A binder for translation initiation factor IF-3 from Plasmodium faces a surface of mixed chemistry. Nonpolar side chains from a helix and the neighboring strands lie among charged and polar groups. Covering the former is generally favorable, but stripping water from the latter has a cost unless they find new partners. Our binder is a helical miniprotein of 81 residues. All structures and shifts in binding described here are computed, and none has been checked by measurement.

Target sequence, possibly a single domain: MKQLKMKSENKTVKQLRITPRIGANDLLIKINSAKQFLIGRHRVKFILTLKGREYTNIENVKKIFNKISEELKPYGNSETMRHSGNVVSQLFNLKAKKKN

Starting binder: SSEEEEEERRRIRMNHIVSLLLIDQLEHEGGDERIIRRFERRVERAYRHRPEELRRLIREISREIDRVREEIRAEEYYNNN

Structure prediction before any mutation:
């Protein structure tokens, strides 16, 4: 049984890799995995690698991230996108619990 | 060296792409249209003339996204009371 420290404010982050050419069905599979991870109280990071066609793919990258954000809105809070080299990522944090 | 110049060009293009993705995120989350158009013009000018400023613009757009999100969360709090 994998168990993180119970008092840790930093939970294990599940990483999901996508490409700008990802098919719609494959994207929905990744999104569904992200939903399950967030329900299980894991943070989720989507990682997208841009290749030598950056500008020809930017509109599709926008659609991909917008779809991810829309679908995950009930499950988690997104952070602003980050990049390193040719990798763009977006982290989804857990929503705060409302009960005192 | 030419490797360093090529890496610099890649970095500038990536910063430009990230700036455009952040502007799109701001628009998707309901940011003010006038602010969005001003960021679009500023990113375009920076990319063409002063690409080192793109990192500053990325930070500015990110802060505006954070501000919009804070407003949304405040509204959600009132709706739950």
């Amino acid at each position: 049984m994998k168990q993180l420290k119970m008092k840790s404010e930093n939970k294990t982050v599940k990483q999901l890799r996508i490409t700008p050419r990802i098919g719609a069905n494959d994207l929905l599979i990744k999104i569904n995995s992200a939903k399950q991870f967030l329900i299980g109280r894991h943070r989720v990071k989507f990682i997208l690698t841009l290749k030598g066609r950056e500008y020809t793919n930017i509109e599709n990258v926008k659609k991909i991230f917008n779809k991810i954000s829309e679908e995950l809105k009930p499950y988690g809070n997104s952070e602003t996108m980050r990049h390193s080299g040719n990798v763009v990522s977006q982290l989804f944090n857990l929503k705060a619990k409302k009960k005192n | 060296s030419s490797e360093e110049e090529e890496e610099e060009r890649r970095r500038i293009r990536m910063n430009h792409i990230v700036s455009l993705l952040l502007i799109d995120q701001l628009e998707h989350e309901g940011g003010d249209e006038r602010i969005i158009r001003r960021f679009e013009r500023r990113v375009e000018r920076a990319y063409r003339h002063r690409p080192e400023e793109l990192r500053r613009l990325i930070r500015e757009i990110s802060r505006e996204i954070d501000r919009v999100r804070e407003e949304i969360r405040a509204e959600e709090y009132y709706n739950n009371n």

In the starting model, the binder's first helix runs from the target's Y55 and I58 toward its N66, while the third helix reaches the target loop around S78. Every change is made in the binder, and each mutant is compared with the reference, the best design up to that point.

## Mutant 1

The changes are D66->E and N80->D, both in the third helix. D66 grazes the target's T80, and N80 has no stable contact. The predicted effect on target engagement is about neutral, so the reference stays. E66 hydrogen-bonds to T80, plausibly through its longer reach, and the binder's D80 finds no partner. A new hydrogen bond does not guarantee a net gain.

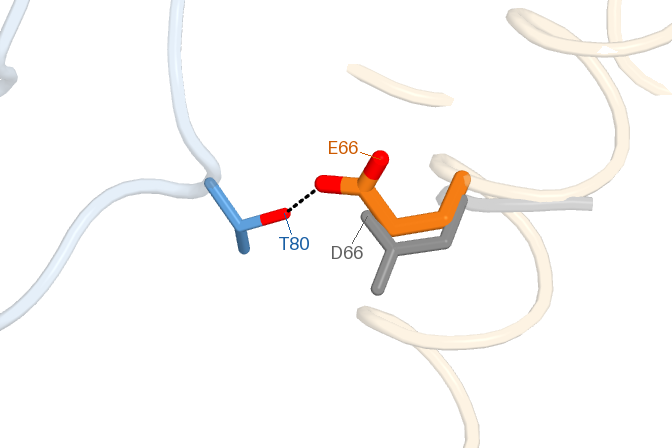
D66->E beside the target's T80, with the old side chain gray, the new one orange and target residues blue. Only one of the repeated predictions is pictured each time, with dashes for its possible hydrogen bonds; only those that persist from model to model count as bonds in the text.

## Mutant 2

This mutant combines L21->R and I58->V. L21, in the first helix, rests against the target's I58, V61, K62, M81 and V88. The binder's own I58, in the third, brushes the target's H83. Scoring suggests much poorer predicted binding, and both changes are dropped. No reliable placement emerges. The likelier cause is arginine, whose charge is costly to bury in a largely nonpolar pocket.

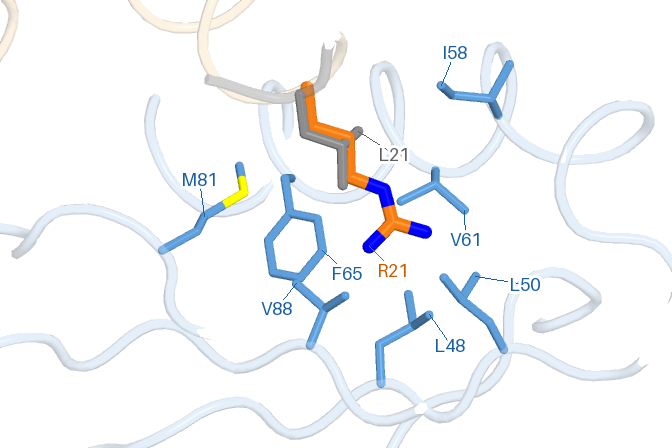
L21->R overlaid on the reference pose, among the target's L48, L50, I58, V61, F65, M81 and V88.

## Mutant 3

Here we model E27->Q with D66->E. E27, in the first helix, has no lasting contact, and D66 lightly touches the target's T80. The pair appears to enhance computed binding and becomes the reference. E66 again hydrogen-bonds to T80, while Q27 stays unengaged. Since that bond also appears in mutant 1, the contacts alone do not explain the gain. Removing the charge at binder position 27 may help, or N80->D may have masked a benefit earlier.

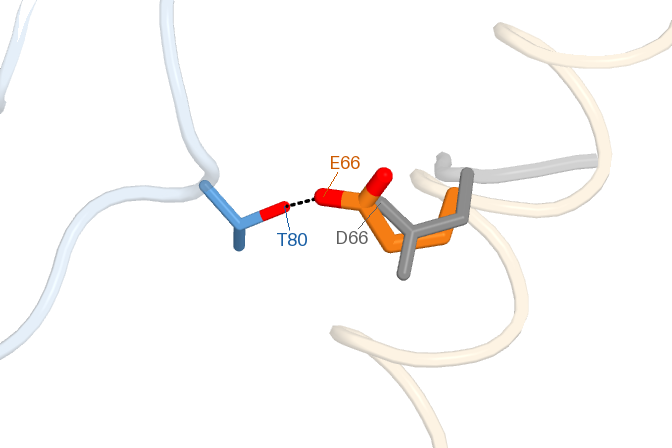
D66->E next to the target's T80.

## Mutant 4

R13->V and H28->K lie toward opposite ends of the first helix. R13 leans on the target's Y55. In the current reference, H28 contacts the target's N66 and E70 and hydrogen-bonds to the latter. With these changes, the target is predicted to find the binder a looser partner, and the reference stands.

V13 still meets Y55, but the binder's H16 loses its contact with that ring and its Y47 loses a hydrogen bond to it. K28 keeps N66 but loses E70, despite their opposite charges. A flexible lysine may hold that position less well than histidine, though either end could account for the decline.

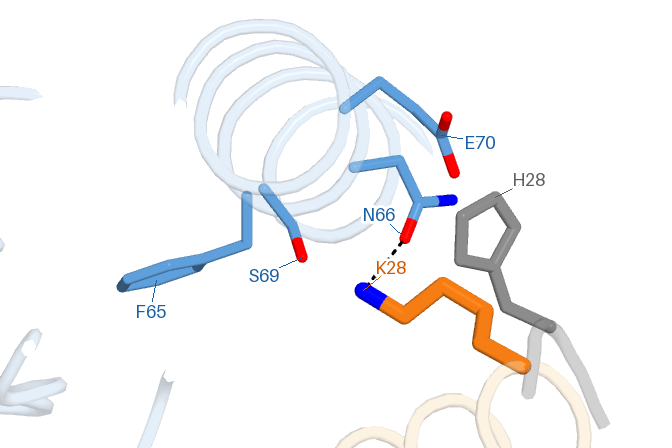
H28->K with the target's F65, N66, S69 and E70.

## Mutant 5

Next come L21->K and I65->V. L21 nestles among the target's I58, V61, M81 and V88, while I65, in the third helix, skims its T80. If these changes were made, predicted binding would be severely compromised, so neither is kept. The model cannot settle on a complex. As with arginine, a charge in the nonpolar pocket is the probable culprit.

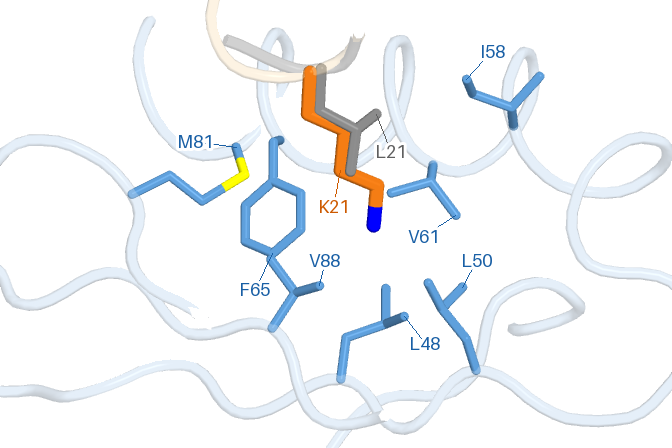
L21->K superimposed on the reference pose, near the target's L48, L50, I58, V61, F65, M81 and V88.

## Mutant 6

V18->A and L22->A shorten side chains one turn apart on the first helix. V18 lies against the target's H83, and L22 just reaches its T80 and M81. Predicted target engagement is greatly reduced, and the reference is unchanged. The binder has no dependable position. Alanine suits helices, so lost nonpolar coverage is a likelier reason than a broken helix, though we cannot divide the effect between the two sites.

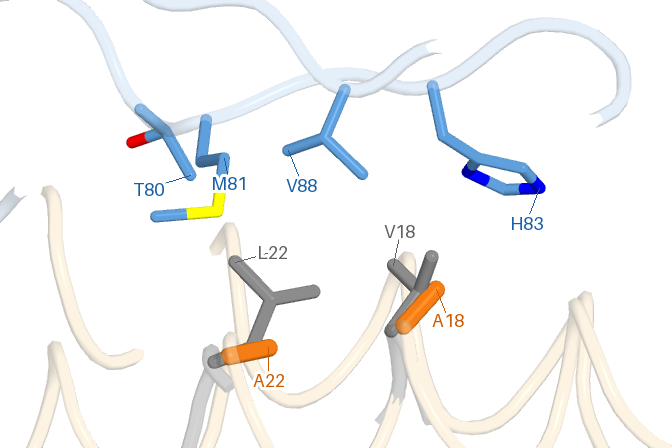
V18->A and L22->A laid over the reference pose, with the target's T80, M81, H83 and V88.

## Mutant 7

The changes are D24->E and R69->E. D24, in the first helix, touches the target's K62 and hydrogen-bonds to its N66. R69, in the third, hydrogen-bonds to the target's S78, including its backbone, and rests on its E79. Scoring points to far poorer predicted binding, and the pair is discarded. No trustworthy complex forms. E69 would bring negative charge near E79, and E24 may be too long for the bond to N66.

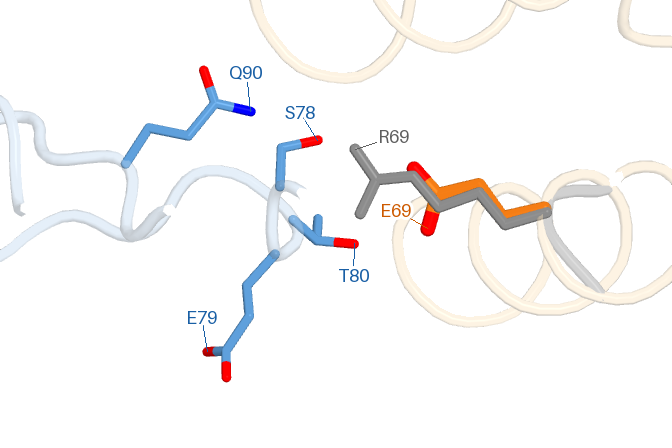
R69->E overlaid on the reference pose, beside the target's S78, E79, T80 and Q90.

## Mutant 8

Now we model D24->N with I65->T. D24 contacts the target's K62 and hydrogen-bonds to its N66, and I65 sits at the edge of its T80. Computed binding appears enhanced, making this the new reference. N24 and T65 keep the same contacts, which leaves the gain unexplained. Asparagine preserves aspartate's reach and may cost less to dehydrate, while threonine may suit a polar border. Neither is tested alone.

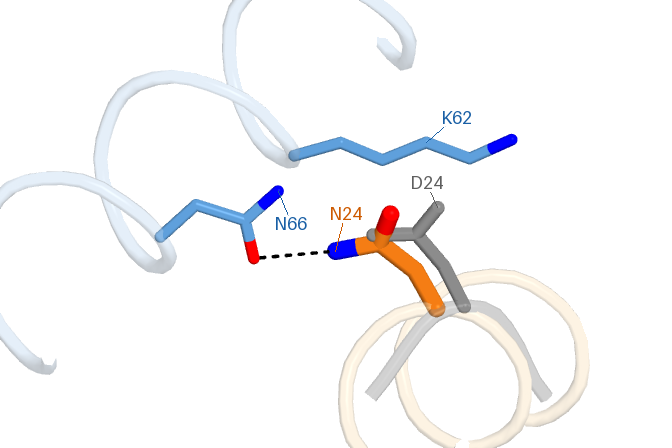
D24->N with the target's K62 and N66.

## Mutant 9

This mutant carries N24->F and E44->A. N24 lies along the target's K62 and hydrogen-bonds to its N66, whereas E44, in the second helix, makes no persistent contact. The target is expected to find this binder a much looser partner, so the reference holds. Its placement is uncertain. Phenylalanine is bulky and cannot replace the hydrogen bond, making it the likelier cause, although E44 could matter to the binder's fold.

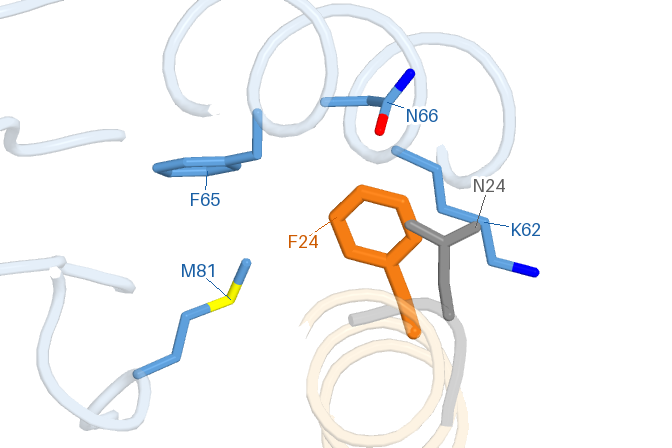
N24->F near the target's K62, F65, N66 and M81.

## Mutant 10

We turn to I17->A and S62->Q. I17, in the first helix, covers the target's Y55 and I58. S62, in the third, is in slight contact with its T80. With both changes, predicted binding would suffer badly, and neither is retained. No well-defined complex is found. Alanine probably leaves the nonpolar patch uncovered, though the larger glutamine could also crowd the target loop.

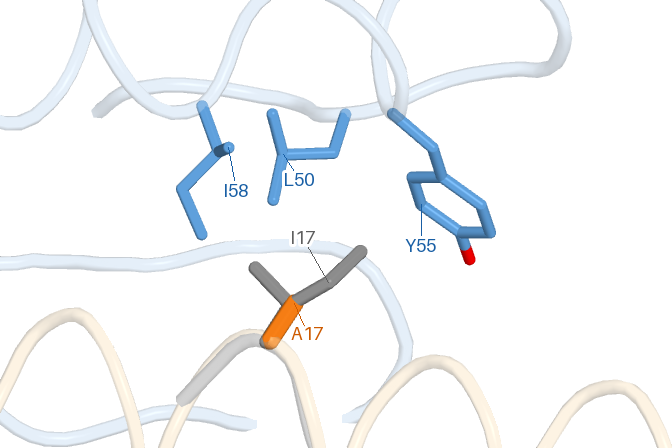
I17->A superimposed on the reference pose, with the target's L50, Y55 and I58.

## Mutant 11

L21->W and N24->Q enlarge two neighbors on the first helix. L21 touches the target's I58, V61 and M81, while N24 meets its K62 and hydrogen-bonds to its N66. The predicted effect on engagement is a steep reduction, and the reference remains. The model offers no reliable arrangement. Tryptophan may overfill the pocket, and glutamine, like glutamate, may overshoot N66.

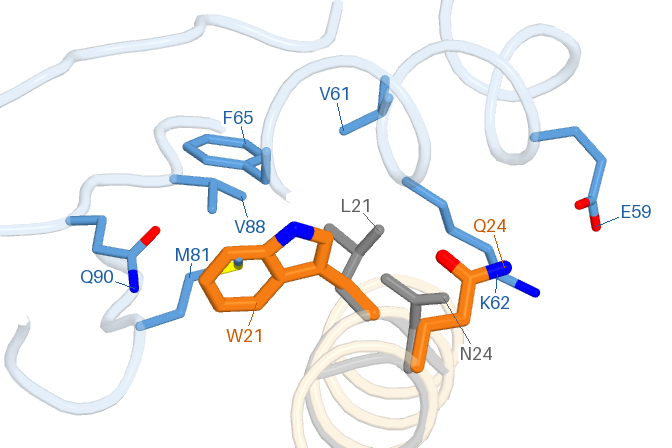
L21->W and N24->Q laid over the reference pose, among the target's E59, V61, K62, F65, M81, V88 and Q90.

## Mutant 12

L57->I and R69->L both fall in the third helix. L57 has no regular target contact. R69 now hydrogen-bonds to the backbone of the target's S78 and E79 and to the side chains of its S78 and T80, lying against E79 and T80. Scoring suggests much better predicted binding, and this mutant becomes the reference.

L69 simply rests on E79, and I57 remains out of contact. Elsewhere, the binder's E29 gains a hydrogen bond to the target's S69 and its R73 meets the target's N77, while its L21 loses touch with the target's M81. Arginine's hydrogen bonds are evidently dispensable. A compact, uncharged leucine may let the helices settle more favorably, although I57 could contribute through the binder's own packing.

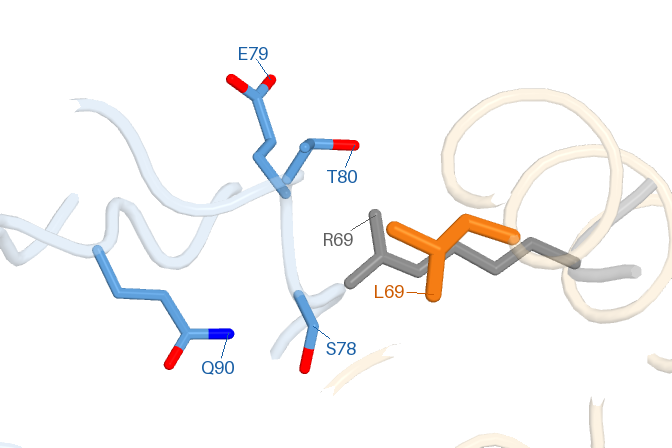
R69->L beside the target's S78, E79, T80 and Q90.

## Mutant 13

The modeled changes are V18->N and H28->Q. V18 sits on the target's H83, and H28 contacts its N66 and E70, hydrogen-bonding to E70. Together they appear to impair computed binding severely and are set aside. The binding position is unresolved. Asparagine puts a polar group where valine provided nonpolar cover, and glutamine may not reproduce histidine's fit. Either could be responsible.

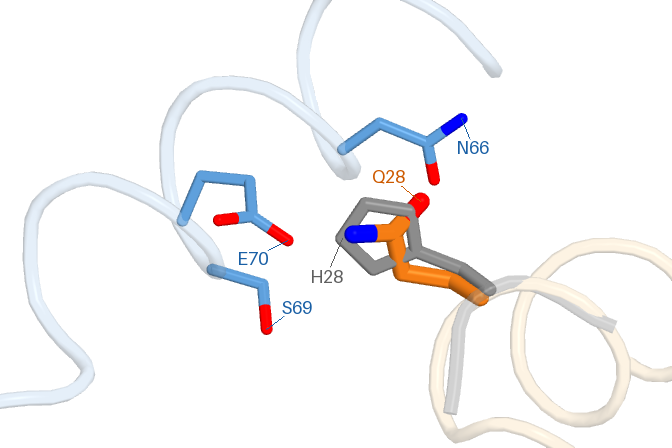
H28->Q overlaid on the reference pose, with the target's N66, S69 and E70.

## Mutant 14

Here the changes are I17->E and L21->F. I17 lies against the target's Y55, and L21 against its I58, V61 and V88. The target is predicted to find this a far looser partner, so we keep the reference. No convincing complex results. Glutamate places charge on a nonpolar patch, and a rigid phenyl ring may fit the pocket poorly even though it is hydrophobic.

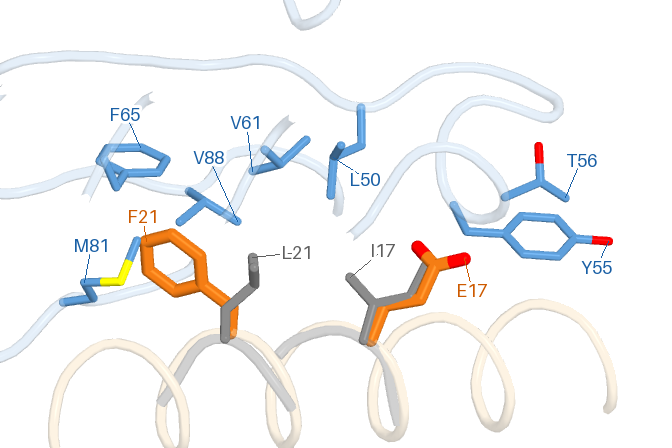
L21->F and I17->E superimposed on the reference pose, near the target's L50, Y55, T56, V61, F65, M81 and V88.

## Mutant 15

E29->Q and E76->N each remove a negative charge. E29, in the first helix, hydrogen-bonds to the target's S69, and E76, in the third, forms a salt bridge with its K95. If they were made, predicted binding would be essentially untouched, and the reference stays. Q29 keeps the bond to S69, N76 only grazes K95, and the binder's Q25 gains a hydrogen bond to the target's Q90. The salt bridge may be worth little at this edge, or the new bond may compensate.

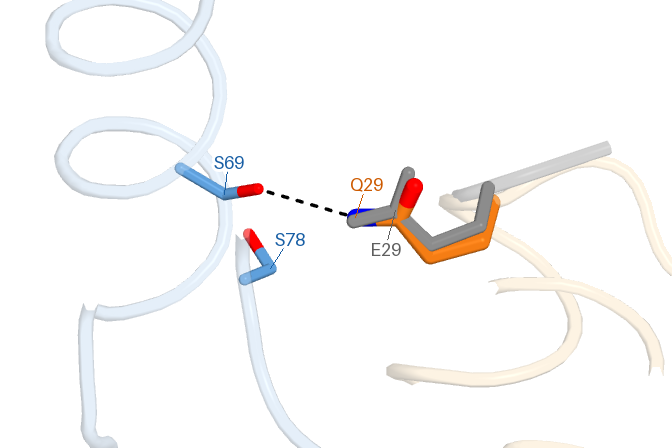
E29->Q with the target's S69 and S78.

## Mutant 16

N15->D and Q25->F are both in the first helix. N15 brushes the target's H83. Q25 lies over the target's T80 and M81 and hydrogen-bonds to the backbone of its E79 and M81. Predicted engagement falls sharply, and the changes are not adopted.

The binder takes a different pose, with D15 forming a salt bridge to the target's K62 and F25 resting on its R53, Y55 and I58. Phenylalanine cannot supply glutamine's bonds to the backbone, which may have helped hold the original orientation, but D15 could also drive the shift.

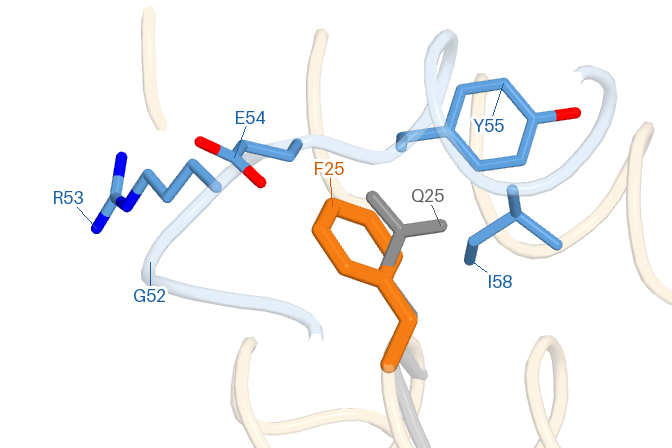
Q25->F with the earlier binder laid onto the new pose, beside the target's G52, R53, E54, Y55 and I58.

## What the target asks for

The best design is mutant 12, which carries D24->N, E27->Q, L57->I, I65->T, D66->E and R69->L. Its predicted binding is far better than that of the start, and its interface is modeled with confidence.

Final binder: SSEEEEEERRRIRMNHIVSLLLINQLQHEGGDERIIRRFERRVERAYRHRPEELRRIIREISRETERVLEEIRAEEYYNNN

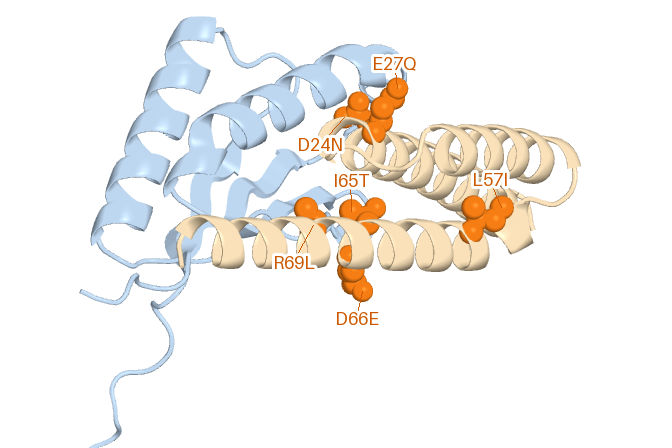
The whole final complex, with the target pale blue, the binder pale orange and side chains that differ from the start as orange spheres.

Because the changes come in pairs, preferences at single positions are inferences. The predictions favor an aliphatic core on the binder's first helix: I17 on the target's Y55, V18 on its H83, L21 among its I58, V61 and V88, and L22 on its M81. Mutants that shrink these side chains, make them polar or charged, or put an aromatic ring at position 21 all fare much worse.

Beside that core, the predictions favor polar groups of suitable reach: a short N24 for the target's N66, Q25 for its loop backbone and H28 for its E70. Longer side chains at position 24 and phenylalanine at 24 or 25 are best avoided. On the third helix, the favored design has T65 against the target's T80 and an uncharged L69 against its E79, where an acidic side chain appears unsuitable. The binder's E29 and E76 seem more tolerant of neutral replacements, so the predictions put the fit of the core and its polar border ahead of charge pairing at the rim.